User: The target is a response regulatory domain-containing protein from Bacteria candidate phyla.

Target sequence: MRIQRILIVDDSLVIRDVLREFLRGRYEIDTAANASQALAAFARRSPDLILLDIRMPGVDGLSLLRSFRDTGMQVPIFVMTGYASLEVARDALDSGATAYLPKPFDLRHLDRLIADALGTAEVQPTA

Starting antibody Fv, numbered sequentially along each chain: VH: QVQLQQSGAELVRPGTSVKISCKASGYTFTIGLFGWVKQRPGHGLEWIGDIVTGFNVINYNEKFKGKATLTADTSSSTAYMQLSSLTSEDSAVYFCATLKDDLEYWGQGTTLTVSS VL: DIQMTQSSSSFSVSLGDRTTITCKASEDIEGFLAWFQQKPGNAPRLLISGASNLQTGVPSRFSGSGSGKDYTLSITSLQTEDVATYYCQQSFDFHLTFGGGTKLEIK

The two are predicted to dock like this:
């Protein structure tokens, strides 16, 4: 079984580092700080899932999300934001997001969502 | 069958410009990475930059900003690199290449000679 | 930029012998390492991606290993067609960088 690849798109170095450290070892992690890097990373190594911050300098993440989907790609895309609202959540899902994750988010919850989306979840028995 | 065909060798004077082409055949030119690599004797391989086709997104090695200009024409499946203000340091073989997942296709190389 | 160092510029090796070529990155590149073979007059050929993933059509006598900053290309039972220059390349950073190359020659 091939190790699955996650692309993290977020302009915050701290967020990219936290997510990479949490997820590495289980997944191969690519990161991008902006839309140009995200598109180049996607072209270089097709991800199995994308974590996308919708608020980045120069371009909003909803525009990037639409760009990915306009190519016909079906990779799961989880949208992350510190600017949570029902309008933002609806716009993200209407633009093709697989899930919407307001910041701050629980890393264990994120891990379960990723596993479910990739079909690799291992059920842990609860006592 | 994927092939990348580059334009032929160039002999040019210092201070001029040259445009090298790289035509893809047997390859879907929708979204992909077209990269350019310089090779001088004794200097190995040097990445110049790349262009993401379909989005016209360009990433340059800082060393080549102002020297190289990358473009692409999706309708003809052709990538281009223009080199400007040529000097003897620009004499090299230039390769184009595609990189997507584990697939890689290289052009045959274009030899550029800048003669004073 | 991430510097890629191949400490040996050339090797002379006997046919049938095992040889290794090493590559060191200036920072942890997390296995985002490729190996290329180039023969004179030709474009480079991708041999190994992801540090250890052998490409289709590459003989099984080639293998890659390593992690962090330190990577190795191994060739077992060296053949005459293996005479070439070998380059490592990192793709962890968006600015791709290559090692200086290691030329492999037959004694």

Reply: The structures are generated by a model, and every effect on binding is predicted by scoring them rather than measured.

User: What happens with H:Asn59 to Arg and L:Phe32 to Tyr?

Reply: The variant is inferior to the start by the score. H:Asn59, in heavy-chain CDR-H2, grazes the target's Ala40, while L:Phe32, in light-chain CDR-L1, rests against Glu28 and Arg45 (unprefixed residues are always the target's). The variant has no reliable pose, and neither change can be singled out.

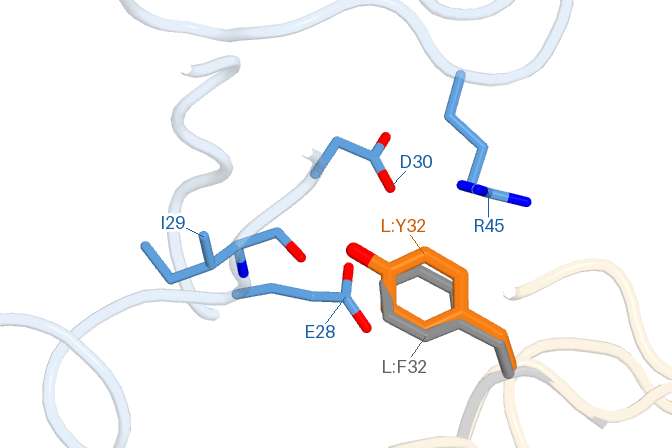
L:Phe32 to Tyr, overlaid on the earlier pose near Glu28 and Arg45, with the old side chain gray, the new one orange and target residues blue. Here and below, any dashes link polar atoms that lie close in one sampled model; only those that persist from model to model count as bonds in the text.

User: And H:Val57 to Leu?

Reply: By the score, it is inferior to the start. This CDR-H2 valine sits against Ser36 on a target helix. With leucine the model cannot place the antibody with confidence, which suggests there is little room for a longer side chain.

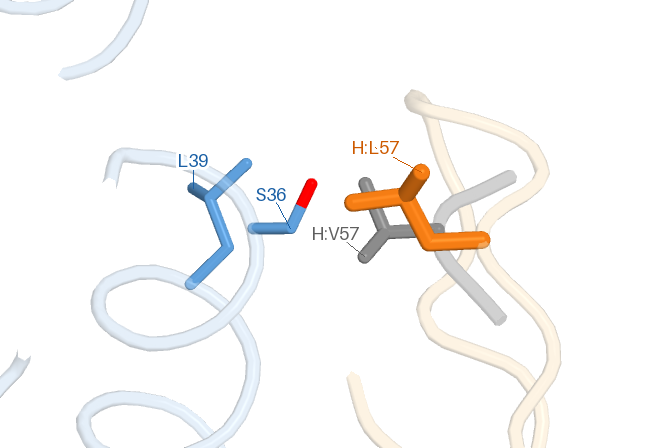
H:Val57 to Leu beside Ser36 and Leu39.

User: What about L:Phe32 to Arg?

Reply: This one is superior by the score and becomes the running best. Where the ring lay against Glu28 and Arg45, arginine forms a salt bridge with Asp30 and a hydrogen bond to the Ile29 backbone. These polar bonds seem to outweigh the nearby positive charges of Arg20 and Arg45. Elsewhere, H:Val57 reaches Leu39 and H:Lys100 hydrogen-bonds to Ser46.

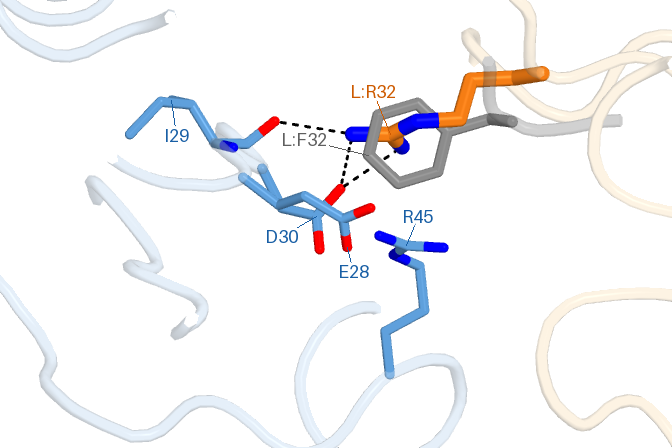
L:Phe32 to Arg among Glu28, Ile29, Asp30 and Arg45.

User: How do H:Gly32 to Asp and L:Glu30 to Asp fare?

Reply: They are about level with the running best by the score and are not kept. H:32, in CDR-H1, makes no consistent contact either way. In CDR-L1, L:Glu30 pairs with both Arg20 and Arg24, whereas the shorter aspartate holds only Arg24. The H:Val57 contact with Leu39 and the H:Lys100 bond to Ser46 also go, at little apparent cost.

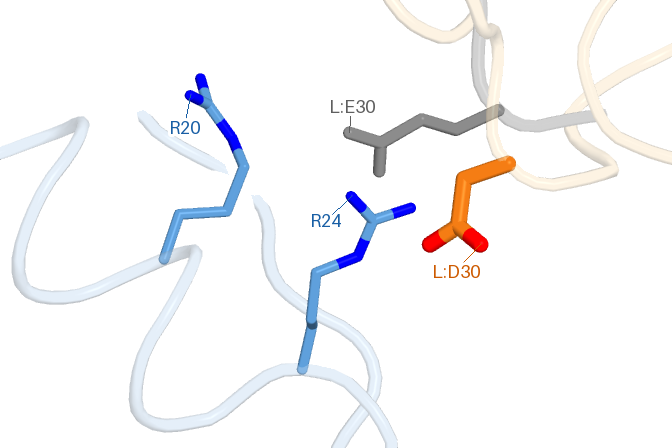
L:Glu30 to Asp near Arg20 and Arg24.

User: What do H:Leu99 to Ser and L:Asp93 to Phe do?

Reply: The score puts them far below the running best. H:Leu99 in CDR-H3 lies against Arg44, which L:Asp93 in CDR-L3 only brushes. Serine may offer too little nonpolar surface for the arginine's hydrocarbon stem, but with two changes and no dependable pose, that is a guess.

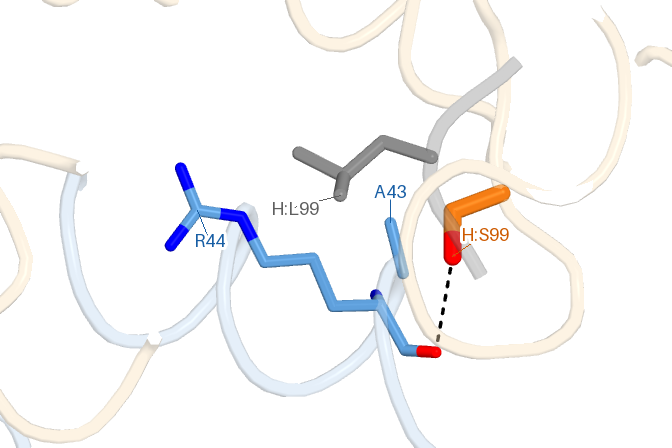
H:Leu99 to Ser by Ala43 and Arg44.

User: And H:Asp50 to Met with L:Phe94 to Tyr?

Reply: That variant is far inferior by the score. H:Asp50 in CDR-H2 forms a salt bridge with Arg44. L:Phe94 in CDR-L3 covers Ala32, Gln37, Ala40, Ala41 and Arg44, and its backbone hydrogen-bonds to Arg44. Methionine removes a charge and tyrosine adds a hydroxyl near an alanine-rich patch. Either could matter, and no credible pose emerges.

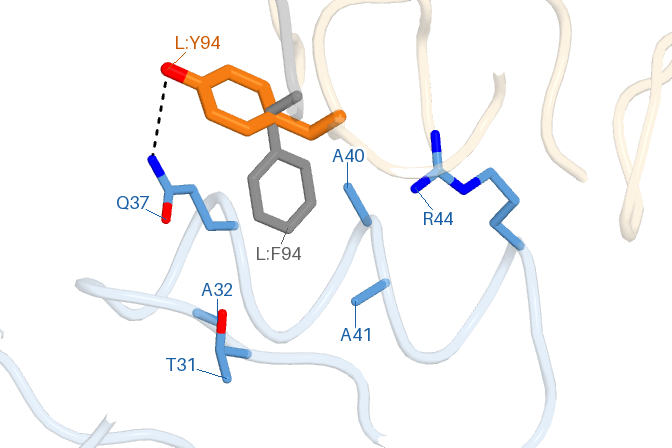
L:Phe94 to Tyr among Ala32, Gln37, Ala40, Ala41 and Arg44.

User: What about H:Val52 to Arg and L:Asp93 to Asn?

Reply: By the score they are far inferior to the running best. H:Val52 in CDR-H2 rests on Ala40 and Ala43, while L:Asp93 hardly meets Arg44. A long, positive side chain plausibly suits those alanines poorly, especially beside Arg44, though the pose is uncertain and the change is not isolated.

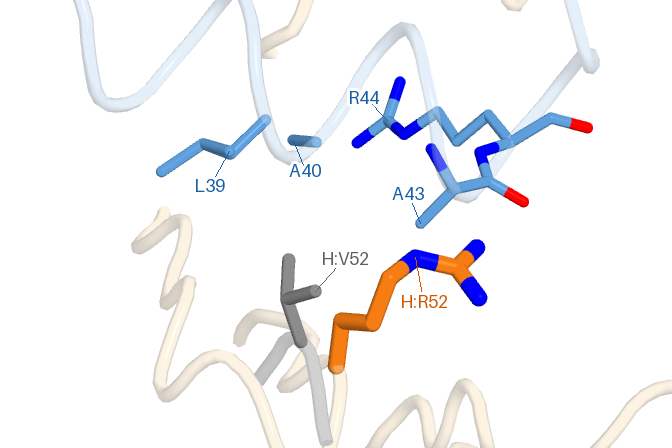
H:Val52 to Arg, overlaid on the earlier pose near Ala40, Ala43 and Arg44.

User: How does H:Val57 to Ala do?

Reply: It is superior by the score, so it joins L:Arg32 in the running best. Alanine keeps valine's contacts with Ser36 and Leu39. Nearby, H:Leu33 gains Ala40, H:Val52 trades Ala43 for Leu39, and H:Asn59 hydrogen-bonds to the Gln37 backbone. The H:Asp50 salt bridge and the H:Leu99 contact with Arg44 are lost. Given the leucine result, a small side chain here probably lets the loop settle better on the helix.

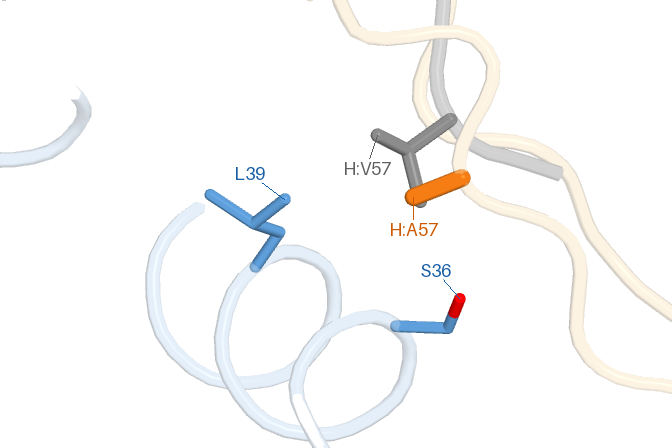
H:Val57 to Ala beside Ser36 and Leu39.

User: What happens with H:Ile58 to Leu and H:Asp101 to Thr?

Reply: The pair is inferior by the score. H:58 in CDR-H2 just skims Ser36 before and after. H:Asp101 in CDR-H3 holds Arg45 through a salt bridge, packing and a hydrogen bond from its own backbone, whereas threonine only grazes Arg44 and Arg45. Losing that acid is the likelier cause, and a contact gained between L:Phe94 and Ala41 does not compensate.

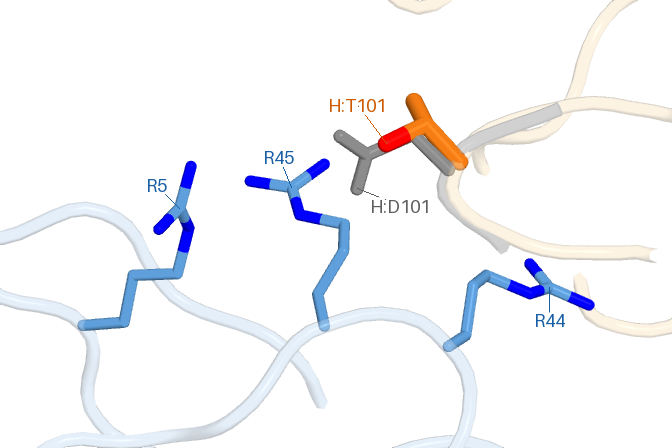
H:Asp101 to Thr near Arg5, Arg44 and Arg45.

User: And H:Phe55 to Ile with L:Leu96 to Glu?

Reply: The score rates this variant far inferior. H:Phe55 in CDR-H2 spans Leu39, Ser67 and Thr71, and L:Leu96 in CDR-L3 has only a glancing contact with Arg44. Isoleucine may be too small to replace the ring, or glutamate may be too buried. Without a trustworthy pose, the cause stays open.

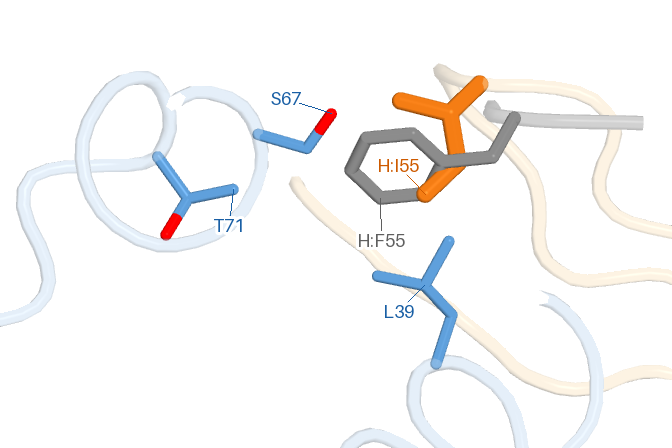
H:Phe55 to Ile by Leu39, Ser67 and Thr71.

User: What about H:Leu33 to Phe and L:Asp93 to Trp?

Reply: Together they are superior by the score, and both enter the running best. In CDR-H1, phenylalanine keeps leucine's contacts with Ala40 and Arg44 and adds Ala43. L:Trp93 lies across Thr31, Ala32, Ala33 and Gln37, where aspartate only brushed Arg44. Both rings cover more surface, which may explain the gain, though their shares are unknown.

H:Val52 also regains Ala43, H:Leu99 regains Arg44, and H:Lys100 bonds to Ser46 again. H:Asn59 loses its bond to Gln37, and H:Asp101 lets go of Arg45.

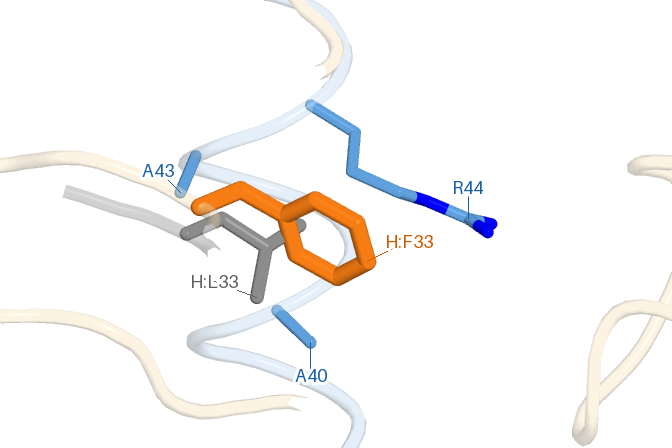
H:Leu33 to Phe against Ala40, Ala43 and Arg44.

User: How does H:Leu99 to Val compare?

Reply: It is roughly tied by the score, so leucine stays. Valine leans on Arg44 as leucine does, suggesting that a smaller nonpolar side chain is enough. Elsewhere, L:Arg32 loses its bond to the Ile29 backbone.

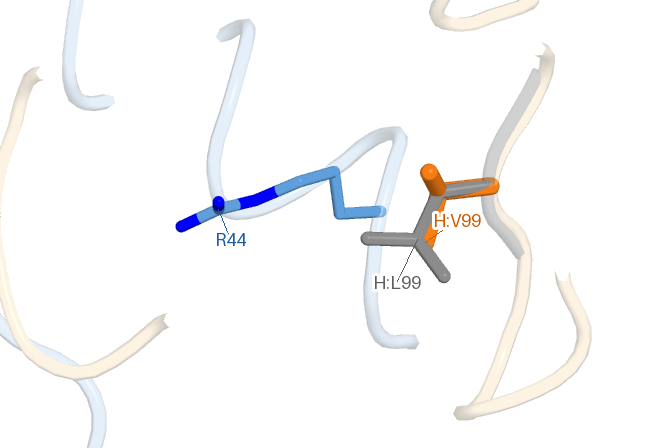
H:Leu99 to Val beside Arg44.

User: And H:Asn59 to Thr?

Reply: This single change is far inferior by the score. H:Asn59 sits against Ser36 and hydrogen-bonds to both its backbone and its side chain. Threonine is shorter, branched and lacks the amide, so it probably cannot reproduce those bonds. The model finds no convincing pose for it.

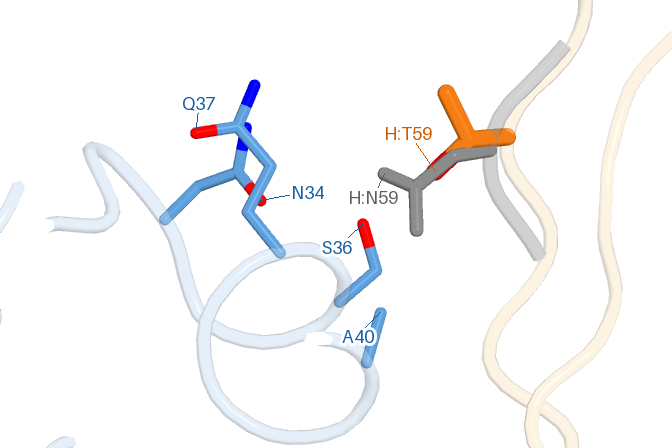
H:Asn59 to Thr, overlaid on the earlier pose near Ser36 and Gln37.

User: What do H:Leu99 to Arg and H:Asp101 to Leu do?

Reply: By the score, the result is far inferior, and its pose is unresolved. In the running best, H:Leu99 rests on Arg44, while H:Asp101 forms a salt bridge with Arg5 and hydrogen-bonds to the backbones of Arg44 and Ser46. Adding a positive charge and removing a negative one plausibly suits this arginine-rich patch badly.

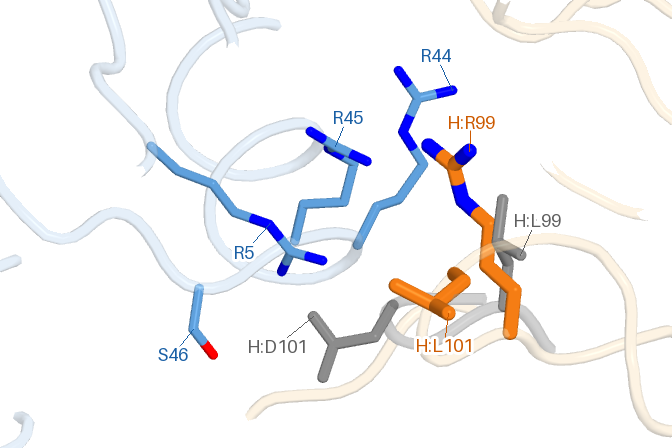
H:Leu99 to Arg and H:Asp101 to Leu, overlaid on the earlier pose near Arg5, Arg44, Arg45 and Ser46.

User: What about H:Phe33 to Asp combined with H:Asn59 to Thr?

Reply: The combination is far inferior by the score, and the antibody docks differently. H:Phe33 covers Ala40, Ala43 and Arg44, but aspartate merely skims Ser36 and Val59. H:Thr59 hydrogen-bonds to Asp60 and Ser63 instead of Ser36. Threonine fares badly alone too, so the aspartate's own effect is unclear.

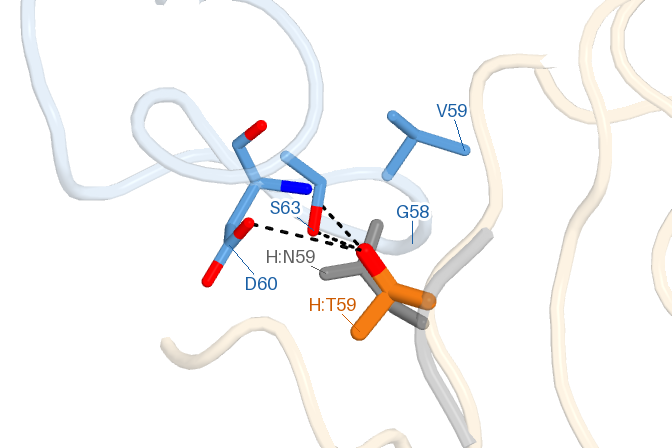
H:Asn59 to Thr near Asp60 and Ser63, with the old binder overlaid on the new pose.

User: And H:Asp50 to Ser with L:Trp93 to Phe?

Reply: They come out far inferior by the score, with no settled pose. H:Asp50 by now only grazes Ala40, while L:Trp93 spans Thr31, Ala32, Ala33 and Gln37. The smaller ring may cover that strip less well, or the aspartate may matter in a way its contacts do not show.

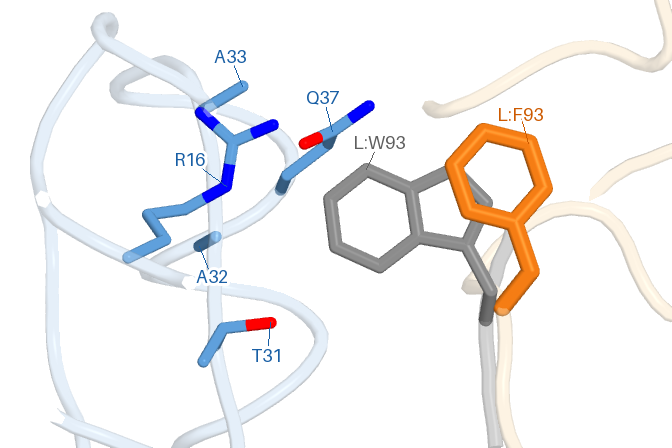
L:Trp93 to Phe, overlaid on the earlier pose near Thr31, Ala32, Ala33 and Gln37.

User: How do H:Ile31 to Tyr and H:Lys100 to Arg fare?

Reply: This variant is superior by the score and becomes the running best. In CDR-H1, isoleucine scarcely reaches Ala43, whereas tyrosine rests on Thr71. In CDR-H3, arginine keeps lysine's hydrogen bond to Ser46 and adds one to the Ala43 backbone, as its broader charged group allows. Either change could supply the gain, which comes despite L:Arg32 losing its bond to Ile29.

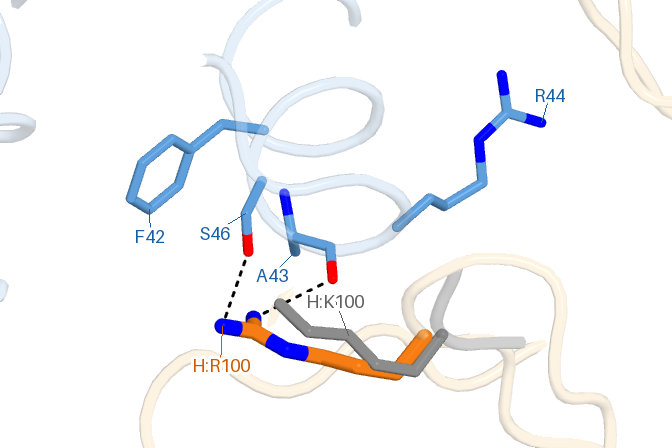
H:Lys100 to Arg by Ala43, Arg44 and Ser46.

User: Which design is best overall?

Reply: That one, which is far superior to the start by the score and has a confidently predicted interface. It carries H:Ile31 to Tyr, H:Leu33 to Phe, H:Val57 to Ala, H:Lys100 to Arg, L:Phe32 to Arg and L:Asp93 to Trp.

Final sequence: VH: QVQLQQSGAELVRPGTSVKISCKASGYTFTYGFFGWVKQRPGHGLEWIGDIVTGFNAINYNEKFKGKATLTADTSSSTAYMQLSSLTSEDSAVYFCATLRDDLEYWGQGTTLTVSS VL: DIQMTQSSSSFSVSLGDRTTITCKASEDIEGRLAWFQQKPGNAPRLLISGASNLQTGVPSRFSGSGSGKDYTLSITSLQTEDVATYYCQQSFWFHLTFGGGTKLEIK

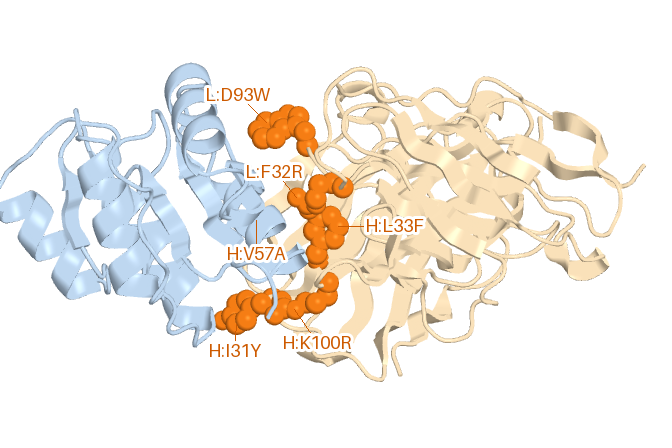
The final complex, with the target pale blue, the binder pale orange and side chains that differ from the start as orange spheres.

User: What does this target want from a binder?

Reply: The predictions favor nonpolar cover for the helix from Ser36 to Arg44, supplied by H:Phe33, H:Val52, L:Phe94 and leucine or valine at H:99. Beside Ser36, they favor a small residue at H:57 and asparagine's hydrogen bonds at H:59. Aromatic rings extend the interface, with H:Phe55 and H:Tyr31 reaching Thr71 and L:Trp93 covering Thr31, Ala32 and Gln37.

Around this core, they favor matched polar partners: H:Asp101 and H:Asp102 for Arg5, acids at L:28 and L:30 for Arg24, L:Arg32 for Asp30, and H:Arg100 for Ser46 and the Ala43 backbone.

The clearest things to avoid are leucine at H:57 and threonine at H:59. On the weaker evidence of paired changes, the predictions also disfavor removing the acid at H:50 or H:101, putting charges at H:33, H:52 or H:99, and shrinking the side chains at H:55 or L:93.